# Interface swaps in a nanobody against a Fibrobacter DUF4176 protein

The target, a DUF4176 domain-containing protein from Fibrobacter: MINGNYVEFLDNLNYGEEMYLKYKGKIYFVEGWHETKDPSKYFMCCFLVKGETEGQDKEYLWKTYKASLSECAQEFLEQPIFEGKKLPEIEREVEWVDDELG

The starting binder, a nanobody (VHH): EVQLVESGGGLVQAGGSLRLFCAASGFSVRYYRTAWLRQAPGKRREWVATIFVTGTTNYADSVKDRFTISRDNAKNTVSLQMNSLKPEDTAIYFCARPKYFLDGEFSVVAKYWGQGTQVTVSS

This is the structural model for those sequences.
Amino acid sequence: MINGNYVEFLDNLNYGEEMYLKYKGKIYFVEGWHETKDPSKYFMCCFLVKGETEGQDKEYLWKTYKASLSECAQEFLEQPIFEGKKLPEIEREVEWVDDELG
Amino acid sequence: EVQLVESGGGLVQAGGSLRLFCAASGFSVRYYRTAWLRQAPGKRREWVATIFVTGTTNYADSVKDRFTISRDNAKNTVSLQMNSLKPEDTAIYFCARPKYFLDGEFSVVAKYWGQGTQVTVSS
């Protein structure tokens, strides 16, 4: 479980909360937001933090647009983007980094 | 603990400019998105602008091209430059670290809010 809080993590994912995840020495960032150019759509993305976060919107590991953040979250959990694995498969080895990188 | 403190509000004539400041503590504005929201009397709180972790910015249509959100990572502050102000911009302005709401209506449910700063635009 992500620091023993996987249910809370899933809740925050459905809210589009910004979350930093550490796995095998790498830091991943995930967030969701309402698409401003199409108010009927929601955006969710994940990228690997490579030091500075400025400009990393050009190197997404995954991104999606759906009718809801819940649908975005469901797709996120199916992506084999964590060293080739899906988050549910490895979440017990993942550290949910709260407010700190590091 | 997380805190957000707004400042810079006041009375300004229509067509004028004002700059709002948000001082954050307990988290880094470099690593978390920050938004400005406003609430006019008798109205629901509405989203104004967001600056994302990547430096990308988004604006409500009503303020686009008039307002600019920016941040200073060294001072841990976010600011809102408001130009070409209109009486319709009169509101209490809030700085927030937002969480997004899932009920199918566009809204910003802030995880943490400031106390707000009053902006009054006279004709």

The site mixed acidic and aromatic residues. The binder's CDR1 lay against target Glu18, Tyr20 and Glu31, its CDR2 covered target Phe29, Trp33 and Phe47, and its CDR3 reached target Tyr15, Glu17 and His34. Numbering is sequential along each chain and follows no antibody scheme.

All structures were predicted, and each effect reflects a computed assessment of the interface, not a measurement. Every variant was built on the incumbent, the best design up to that point, and compared with it.

## R33N + V53H + Y100V

Binder Arg33 formed salt bridges with target Glu18 and Glu31 and hydrogen-bonded to the target backbone at Gly16 and Gly32. Binder Val53 rested against target Phe29 and Thr53, and binder Tyr100 against target Tyr15. The variant came out far behind in the prediction. It had no reliable docking arrangement, so the responsible swap was unclear, although asparagine seemed too short to replace arginine's network.

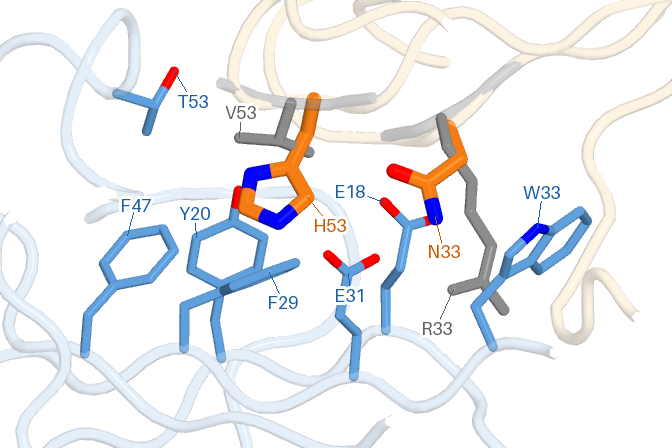
V53H and R33N overlaid on the incumbent's pose near target Glu18, Phe29 and Glu31, with old side chains gray, new ones orange and target residues blue. The close-ups each come from a single predicted structure, whose polar contacts are dashed; the description keeps to bonds found in a majority of the models.

## R33K + T54R + N58L

Besides Arg33 with its paired salt bridges, these swaps replaced binder Thr54, which touched target Phe47 and Asp57, and binder Asn58, which touched target Thr36. The combination underperformed in silico. Binder Lys33 kept the bridge to target Glu18 but not to Glu31. Binder Arg54 lay against target Phe47 and Tyr60, while binder Leu58 only grazed target Trp33. A thinner polar network may have contributed.

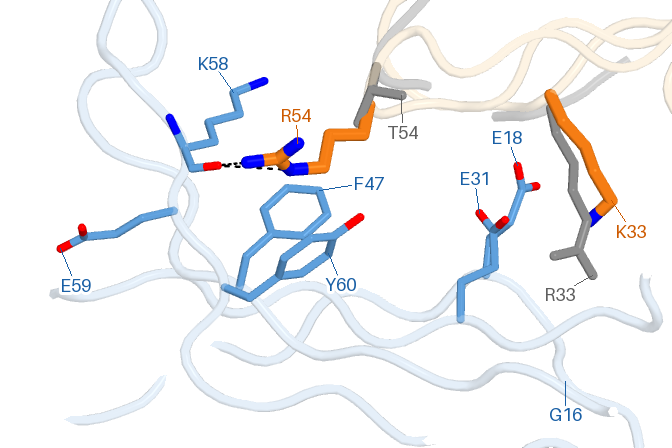
T54R and R33K among target Glu18, Glu31, Phe47 and Tyr60.

## Y31L + V53T + T54Y

Binder Tyr31 contacted target Tyr20, Thr53 and Leu101, while binder Val53 and Thr54 covered target Phe29 and Phe47. Swapping all three was predicted to destabilize the complex. The new binder Tyr54 hydrogen-bonded to target Glu31, but the threonine at binder position 53 made little contact, and the nanobody shifted and lost its polar links to target Asp99. Accommodating the larger ring may have cost more than it added.

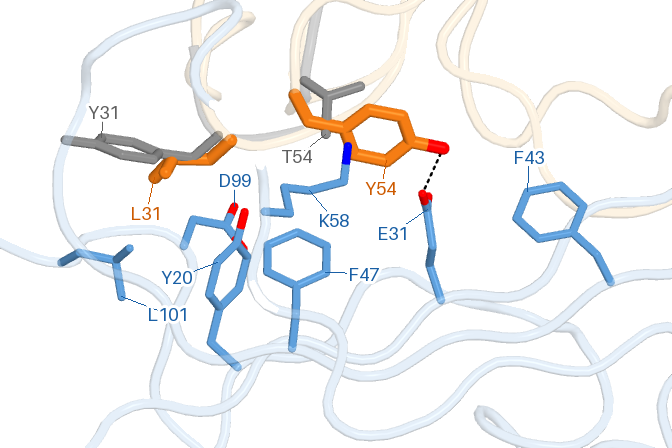
T54Y and Y31L with target Tyr20, Glu31, Phe47 and Lys58.

## Y31R

Binder Tyr31, which lay against target Tyr20, Thr53 and Leu101, was now swapped alone. The prediction came out about level, and the starting design remained the incumbent. Arginine kept the backbone hydrogen bond to target Tyr20 and still touched target Tyr20 and Leu101, suggesting that a ring was dispensable here.

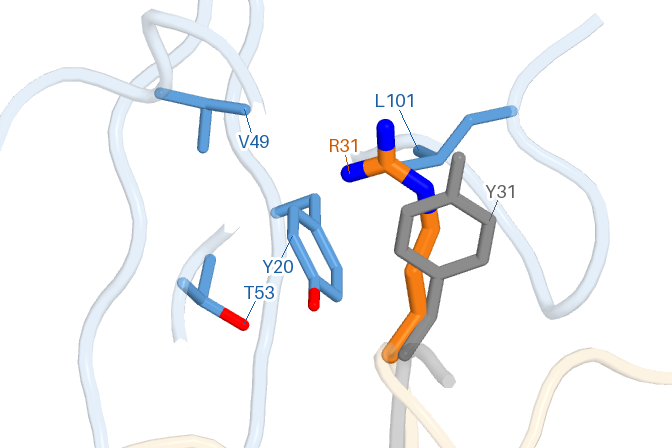
Y31R beside target Tyr20, Thr53 and Leu101.

## R33N + R97H + F106T

Binder Arg33 paired with target Glu18 and Glu31, binder Arg97 paired with target Asp99, and binder Phe106 leaned on target His34. This variant underperformed by a wide margin in silico and could not be placed with confidence. R33N had now appeared in two large setbacks, making it a suspect, though neither isolated it.

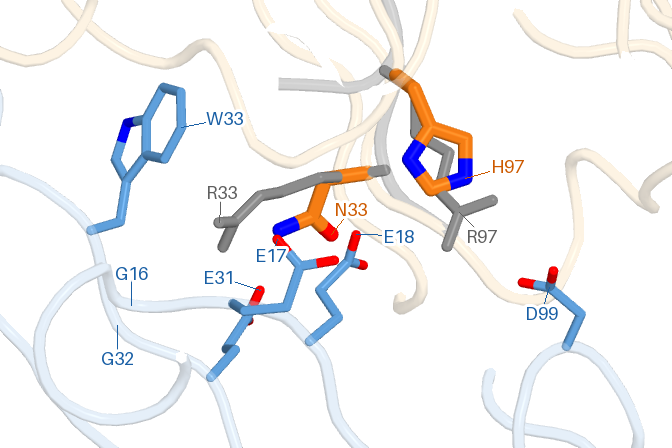
R33N and R97H overlaid on the incumbent's pose near target Glu18, Glu31 and Asp99.

## R97K

This swap kept the charge of binder Arg97, the salt-bridge partner of target Asp99. The variant came out neither ahead nor behind in the prediction and was not kept. Lysine made no lasting target contact, so that bridge probably contributed little.

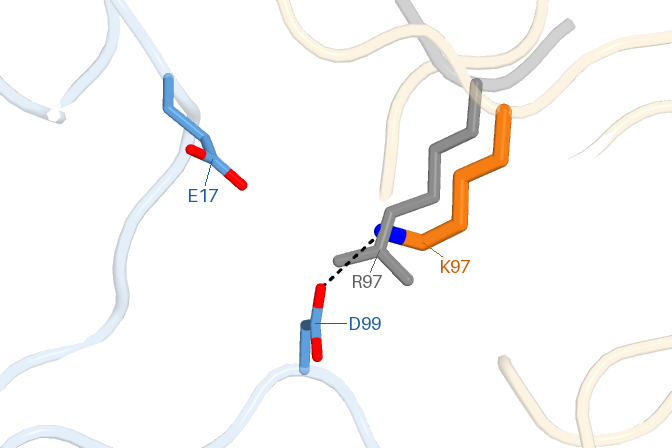
R97K with target Glu17 and Asp99.

## R33W + V53Y

Aromatics replaced binder Arg33, at target Glu18 and Glu31, and binder Val53, at target Phe29 and Thr53. The pair was predicted to destabilize the complex severely. No dependable pose emerged, but crowding by one or both rings was a plausible cause.

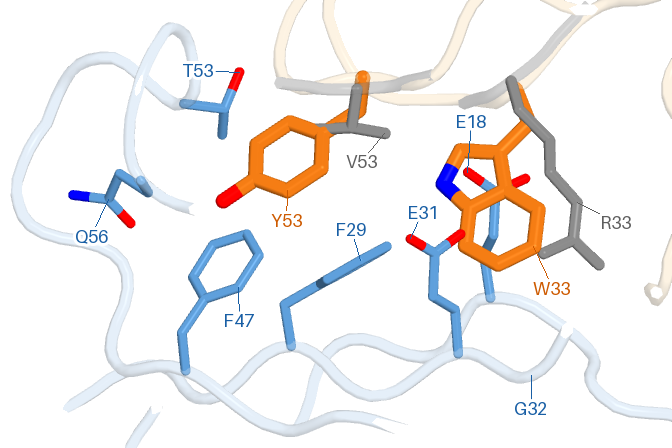
R33W and V53Y overlaid on the incumbent's pose near target Glu18, Phe29 and Glu31.

## Y31E + F52Y + T54I

Binder Tyr31 sat on target Tyr20, binder Phe52 on target Trp33, and binder Thr54 on target Phe47 and Asp57. In the prediction, the variant fell far behind. Its placement was too uncertain for contacts to explain why. A glutamate facing this acidic surface could have been repelled, but the other swaps could also have mattered.

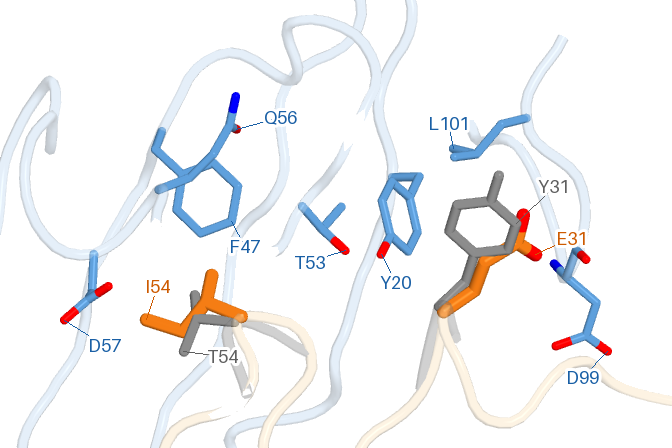
T54I and Y31E overlaid on the incumbent's pose near target Tyr20, Phe47 and Asp57.

## V53N + P98F + V108F

Binder Val53 touched target Phe29 and Thr53, whereas binder Pro98 and Val108 had no consistent target contact. The three swaps underperformed badly in silico, leaving no trustworthy pose. Asparagine may have suited the nonpolar contact poorly, or the phenylalanines may have reshaped CDR3.

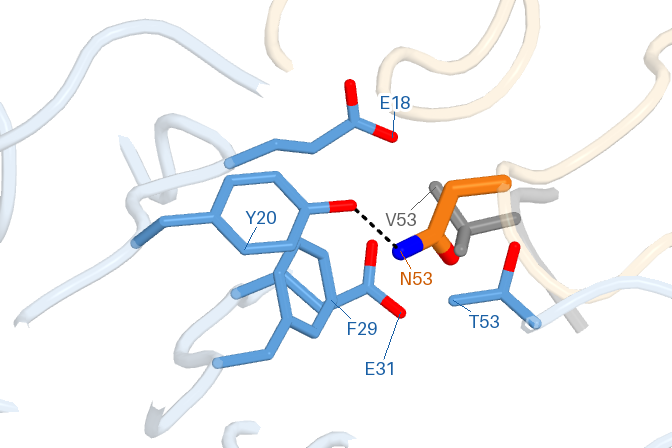
V53N near target Tyr20, Phe29 and Thr53.

## Y32H + T54D + N58Q

Binder Tyr32 touched target Glu18 and hydrogen-bonded to the backbone of target Asp99. Binder Thr54 met target Phe47 and Asp57, and binder Asn58 met target Thr36. This variant came out ahead in the prediction and became the incumbent.

Each new side chain made a hydrogen bond: binder His32 to target Glu18, binder Asp54 to target Tyr60, and binder Gln58 to the backbone of target His34. The aspartate also lay against the oppositely charged target Lys58, and binder Arg30 picked up the target backbone at Gly51 and Glu52. Together these gains apparently outweighed the losses, which included binder Arg33's salt bridge to target Glu18.

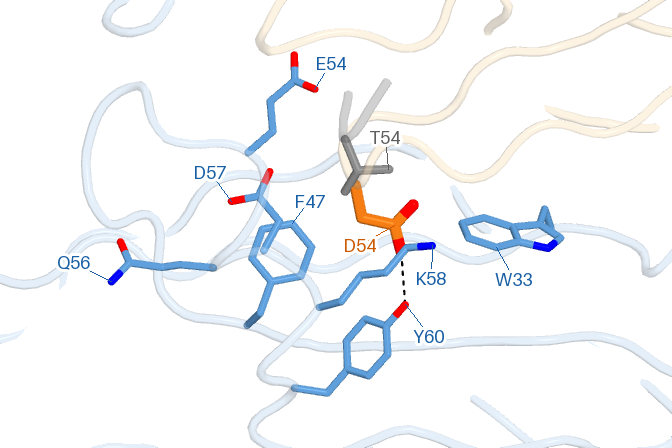
T54D among target Phe47, Asp57, Lys58 and Tyr60.

## G104P

Binder Gly104, in CDR3, had no regular contact with the target. Proline there was predicted to stabilize the complex and was carried forward. It only brushed target His34 and Thr36, so contact alone explained little. Because proline restricts the backbone, it may have held the loop in a suitable shape.

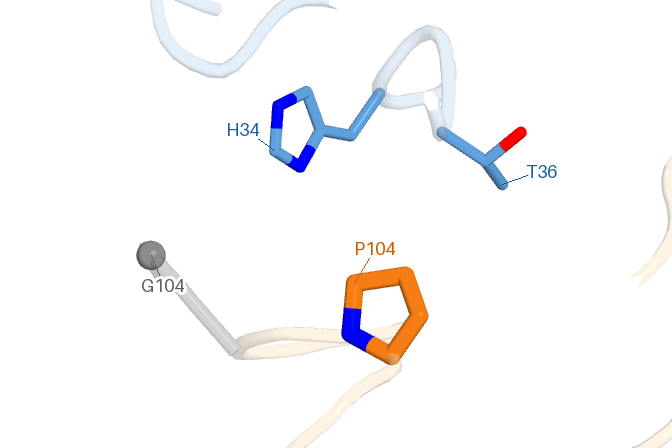
G104P near target His34 and Thr36, with the previous binder overlaid on the new pose.

## S28F + Y31F + P98E

Binder Ser28 skimmed target Leu101 and Gly102, binder Tyr31 rested on target Tyr20, and binder Pro98 lightly touched target Glu18. The variant underperformed the incumbent in silico. Binder Phe31 preserved the contacts with target Tyr20, binder Phe28 just reached target Glu100, and binder Glu98 found no partner. Binder Arg33 also lost packing against target Glu18 and Glu31. Trading a rigid proline for an acid near those glutamates was one possible cause.

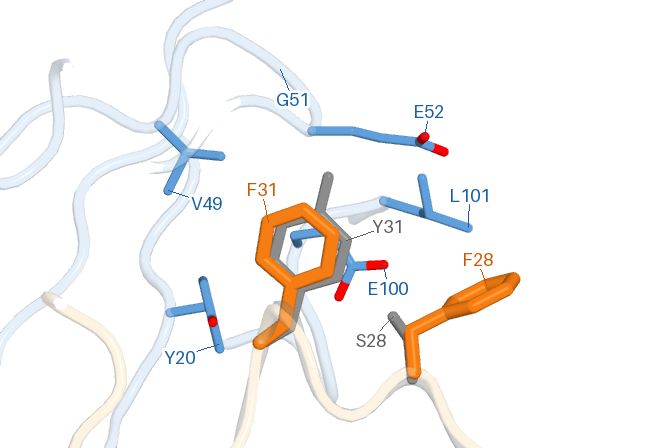
Y31F and S28F with target Tyr20, Glu100 and Leu101.

## Y31R + T57I

Binder Tyr31, still against target Tyr20, again became arginine, this time alongside a swap at binder Thr57, which had no sustained target contact. The pair outperformed the incumbent in silico and replaced it. Binder Arg31 kept the contacts with target Tyr20, adding a salt bridge to target Asp57 and a hydrogen bond to the backbone of target Gly51. Binder Ile57 stayed out of the interface.

Y31R had been neutral in the starting design, so the intervening swaps may have brought new partners within its reach. An indirect contribution from T57I could not be excluded.

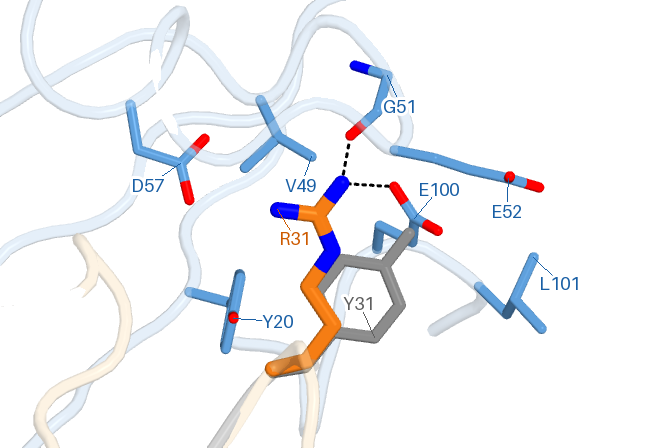
Y31R among target Tyr20, Gly51, Glu52 and Asp57.

## D54T + Q58H + K99R

Binder Asp54 hydrogen-bonded to target Tyr60, binder Gln58 bonded to the backbone of target His34, and binder Lys99 lay against target Glu17. With these swaps the design came out behind in the prediction. Binder Arg99 gained a salt bridge to target Glu17, but both of those hydrogen bonds disappeared, and binder Arg30 traded its grip on the target backbone at residues 51 to 53 for other contacts. The lost bonds were probably worth more than their replacements.

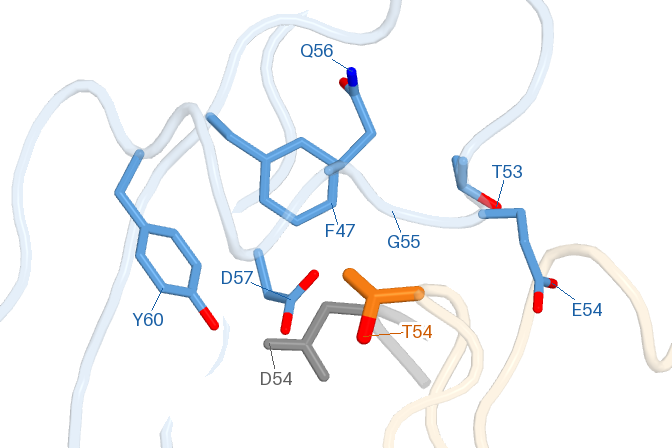
D54T near target Phe47, Gly55, Asp57 and Tyr60.

## R33M + S107D + K111F

Binder Arg33 still bridged to target Glu31 and bonded to the target backbone at Gly16 and Gly32. Binder Ser107 had no persistent contact, and binder Lys111 grazed target Asp98. The swaps were predicted to stabilize the complex, and all three were kept.

Binder Met33 gave up arginine's side-chain bonds but retained the packing and backbone hydrogen bond with target Glu18. Binder Asp107 made no steady contact, binder Phe111 brushed target Glu17, and binder Gln58 gained hydrogen bonds to target Thr36. These contacts did not clearly explain the gain, but they suggested that a long, flexible side chain could serve at binder position 33 without a charge.

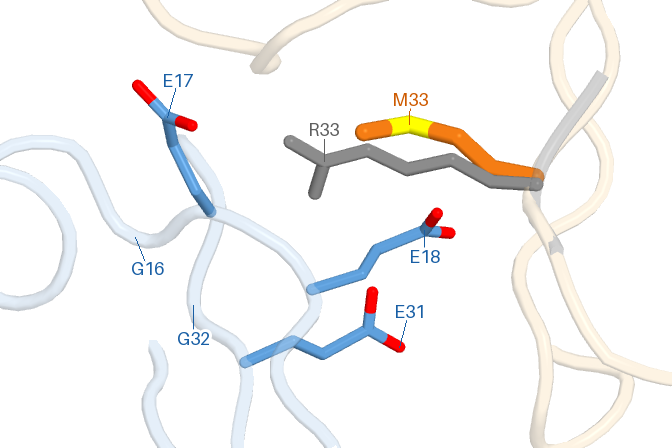
R33M beside target Gly16, Glu18, Glu31 and Gly32.

## D54Y + T56D + R97K

Binder Asp54 touched target Asp57 and Lys58 and bonded to target Tyr60. Binder Thr56 rested on target Trp33, while binder Arg97 no longer had a steady partner. The variant trailed far behind in the prediction, with no credible pose. Since R97K had been neutral earlier, the likelier causes were bulk at binder position 54 or a charge against target Trp33.

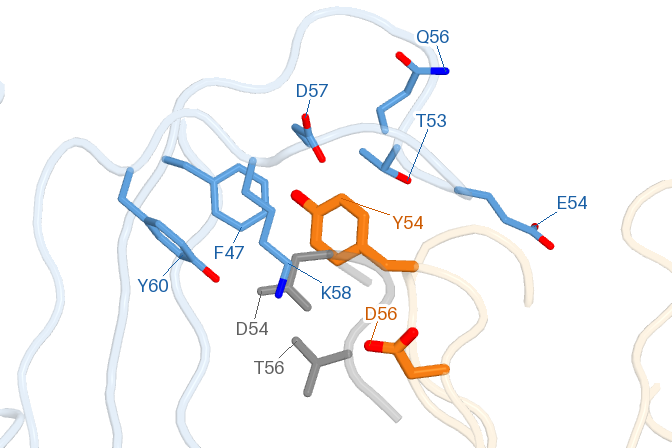
D54Y and T56D near target Phe47, Asp57, Lys58 and Tyr60.

## L102Y

Binder Leu102 nestled against target Tyr15 and Leu69, and its backbone hydrogen-bonded to target His34. This single swap was predicted to destabilize the complex greatly. The variant could not be docked reliably, perhaps because tyrosine was too long or too polar for the space leucine filled.

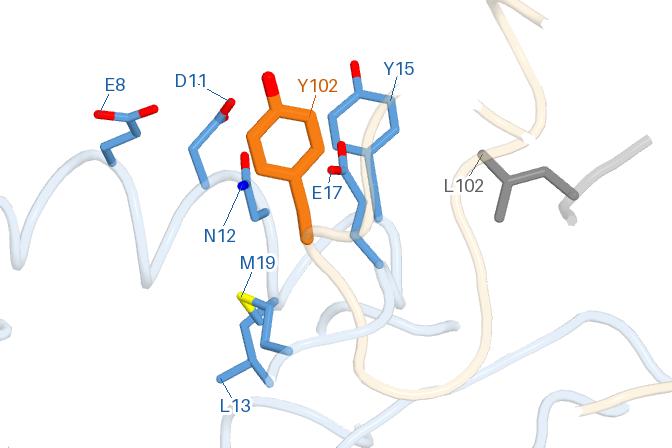
L102Y overlaid on the incumbent's pose near target Asn12, Tyr15 and Glu17.

## The final design

The best design overall was the variant that added R33M + S107D + K111F: EVQLVESGGGLVQAGGSLRLFCAASGFSVRRHMTAWLRQAPGKRREWVATIFVDGTIQYADSVKDRFTISRDNAKNTVSLQMNSLKPEDTAIYFCARPKYFLDPEFDVVAFYWGQGTQVTVSS

It carried Y31R + Y32H + R33M + T54D + T57I + N58Q + G104P + S107D + K111F. It far outperformed the starting design in silico, and its interface was predicted with confidence.

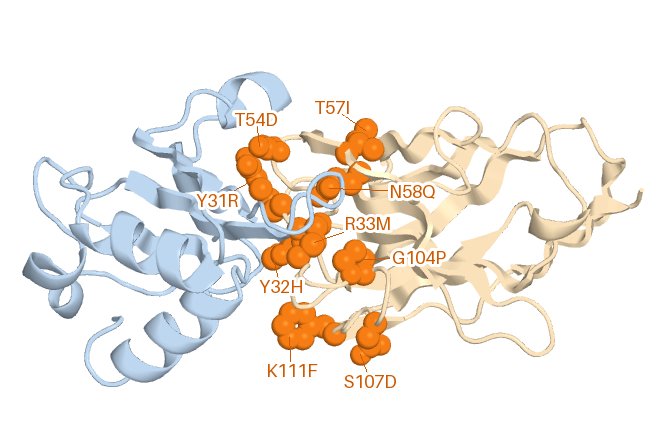
The final complex, with the target pale blue, the binder pale orange and side chains that differ from the start as orange spheres.

## What this target wants from a binder

In CDR1, the predictions favored hydrogen-bond donors and positive charge facing the target's acidic residues and exposed backbone. Binder Arg30 and Arg31 ended up holding the target loop around Gly51 and pairing with target Asp57 and Glu52, respectively, while binder His32 bonded to target Glu18. Binder position 33 appeared to need a long, flexible side chain against that same glutamate. Arginine, lysine and methionine all allowed a defined pose, whereas no variant containing asparagine or tryptophan there did.

In CDR2, they favored nonpolar packing flanked by hydrogen bonds. Binder Phe52 and Thr56 covered target Trp33, and the compact binder Val53 covered target Phe29. Beside them, binder Asp54 bonded to target Tyr60, and binder Gln58 to target His34 and Thr36. Every variant that replaced binder Val53 or put a bulky residue at binder position 54 fell behind, although always with other swaps present.

In CDR3, single swaps gave the clearest evidence: the predictions favored proline over glycine at binder position 104, and strongly favored leucine over tyrosine at binder position 102, against target Tyr15 and Leu69. They argued against crowding such packed positions with larger rings, and against choosing swaps for salt bridges alone, since one bridge was lost at no predicted cost and another was gained in a variant that underperformed.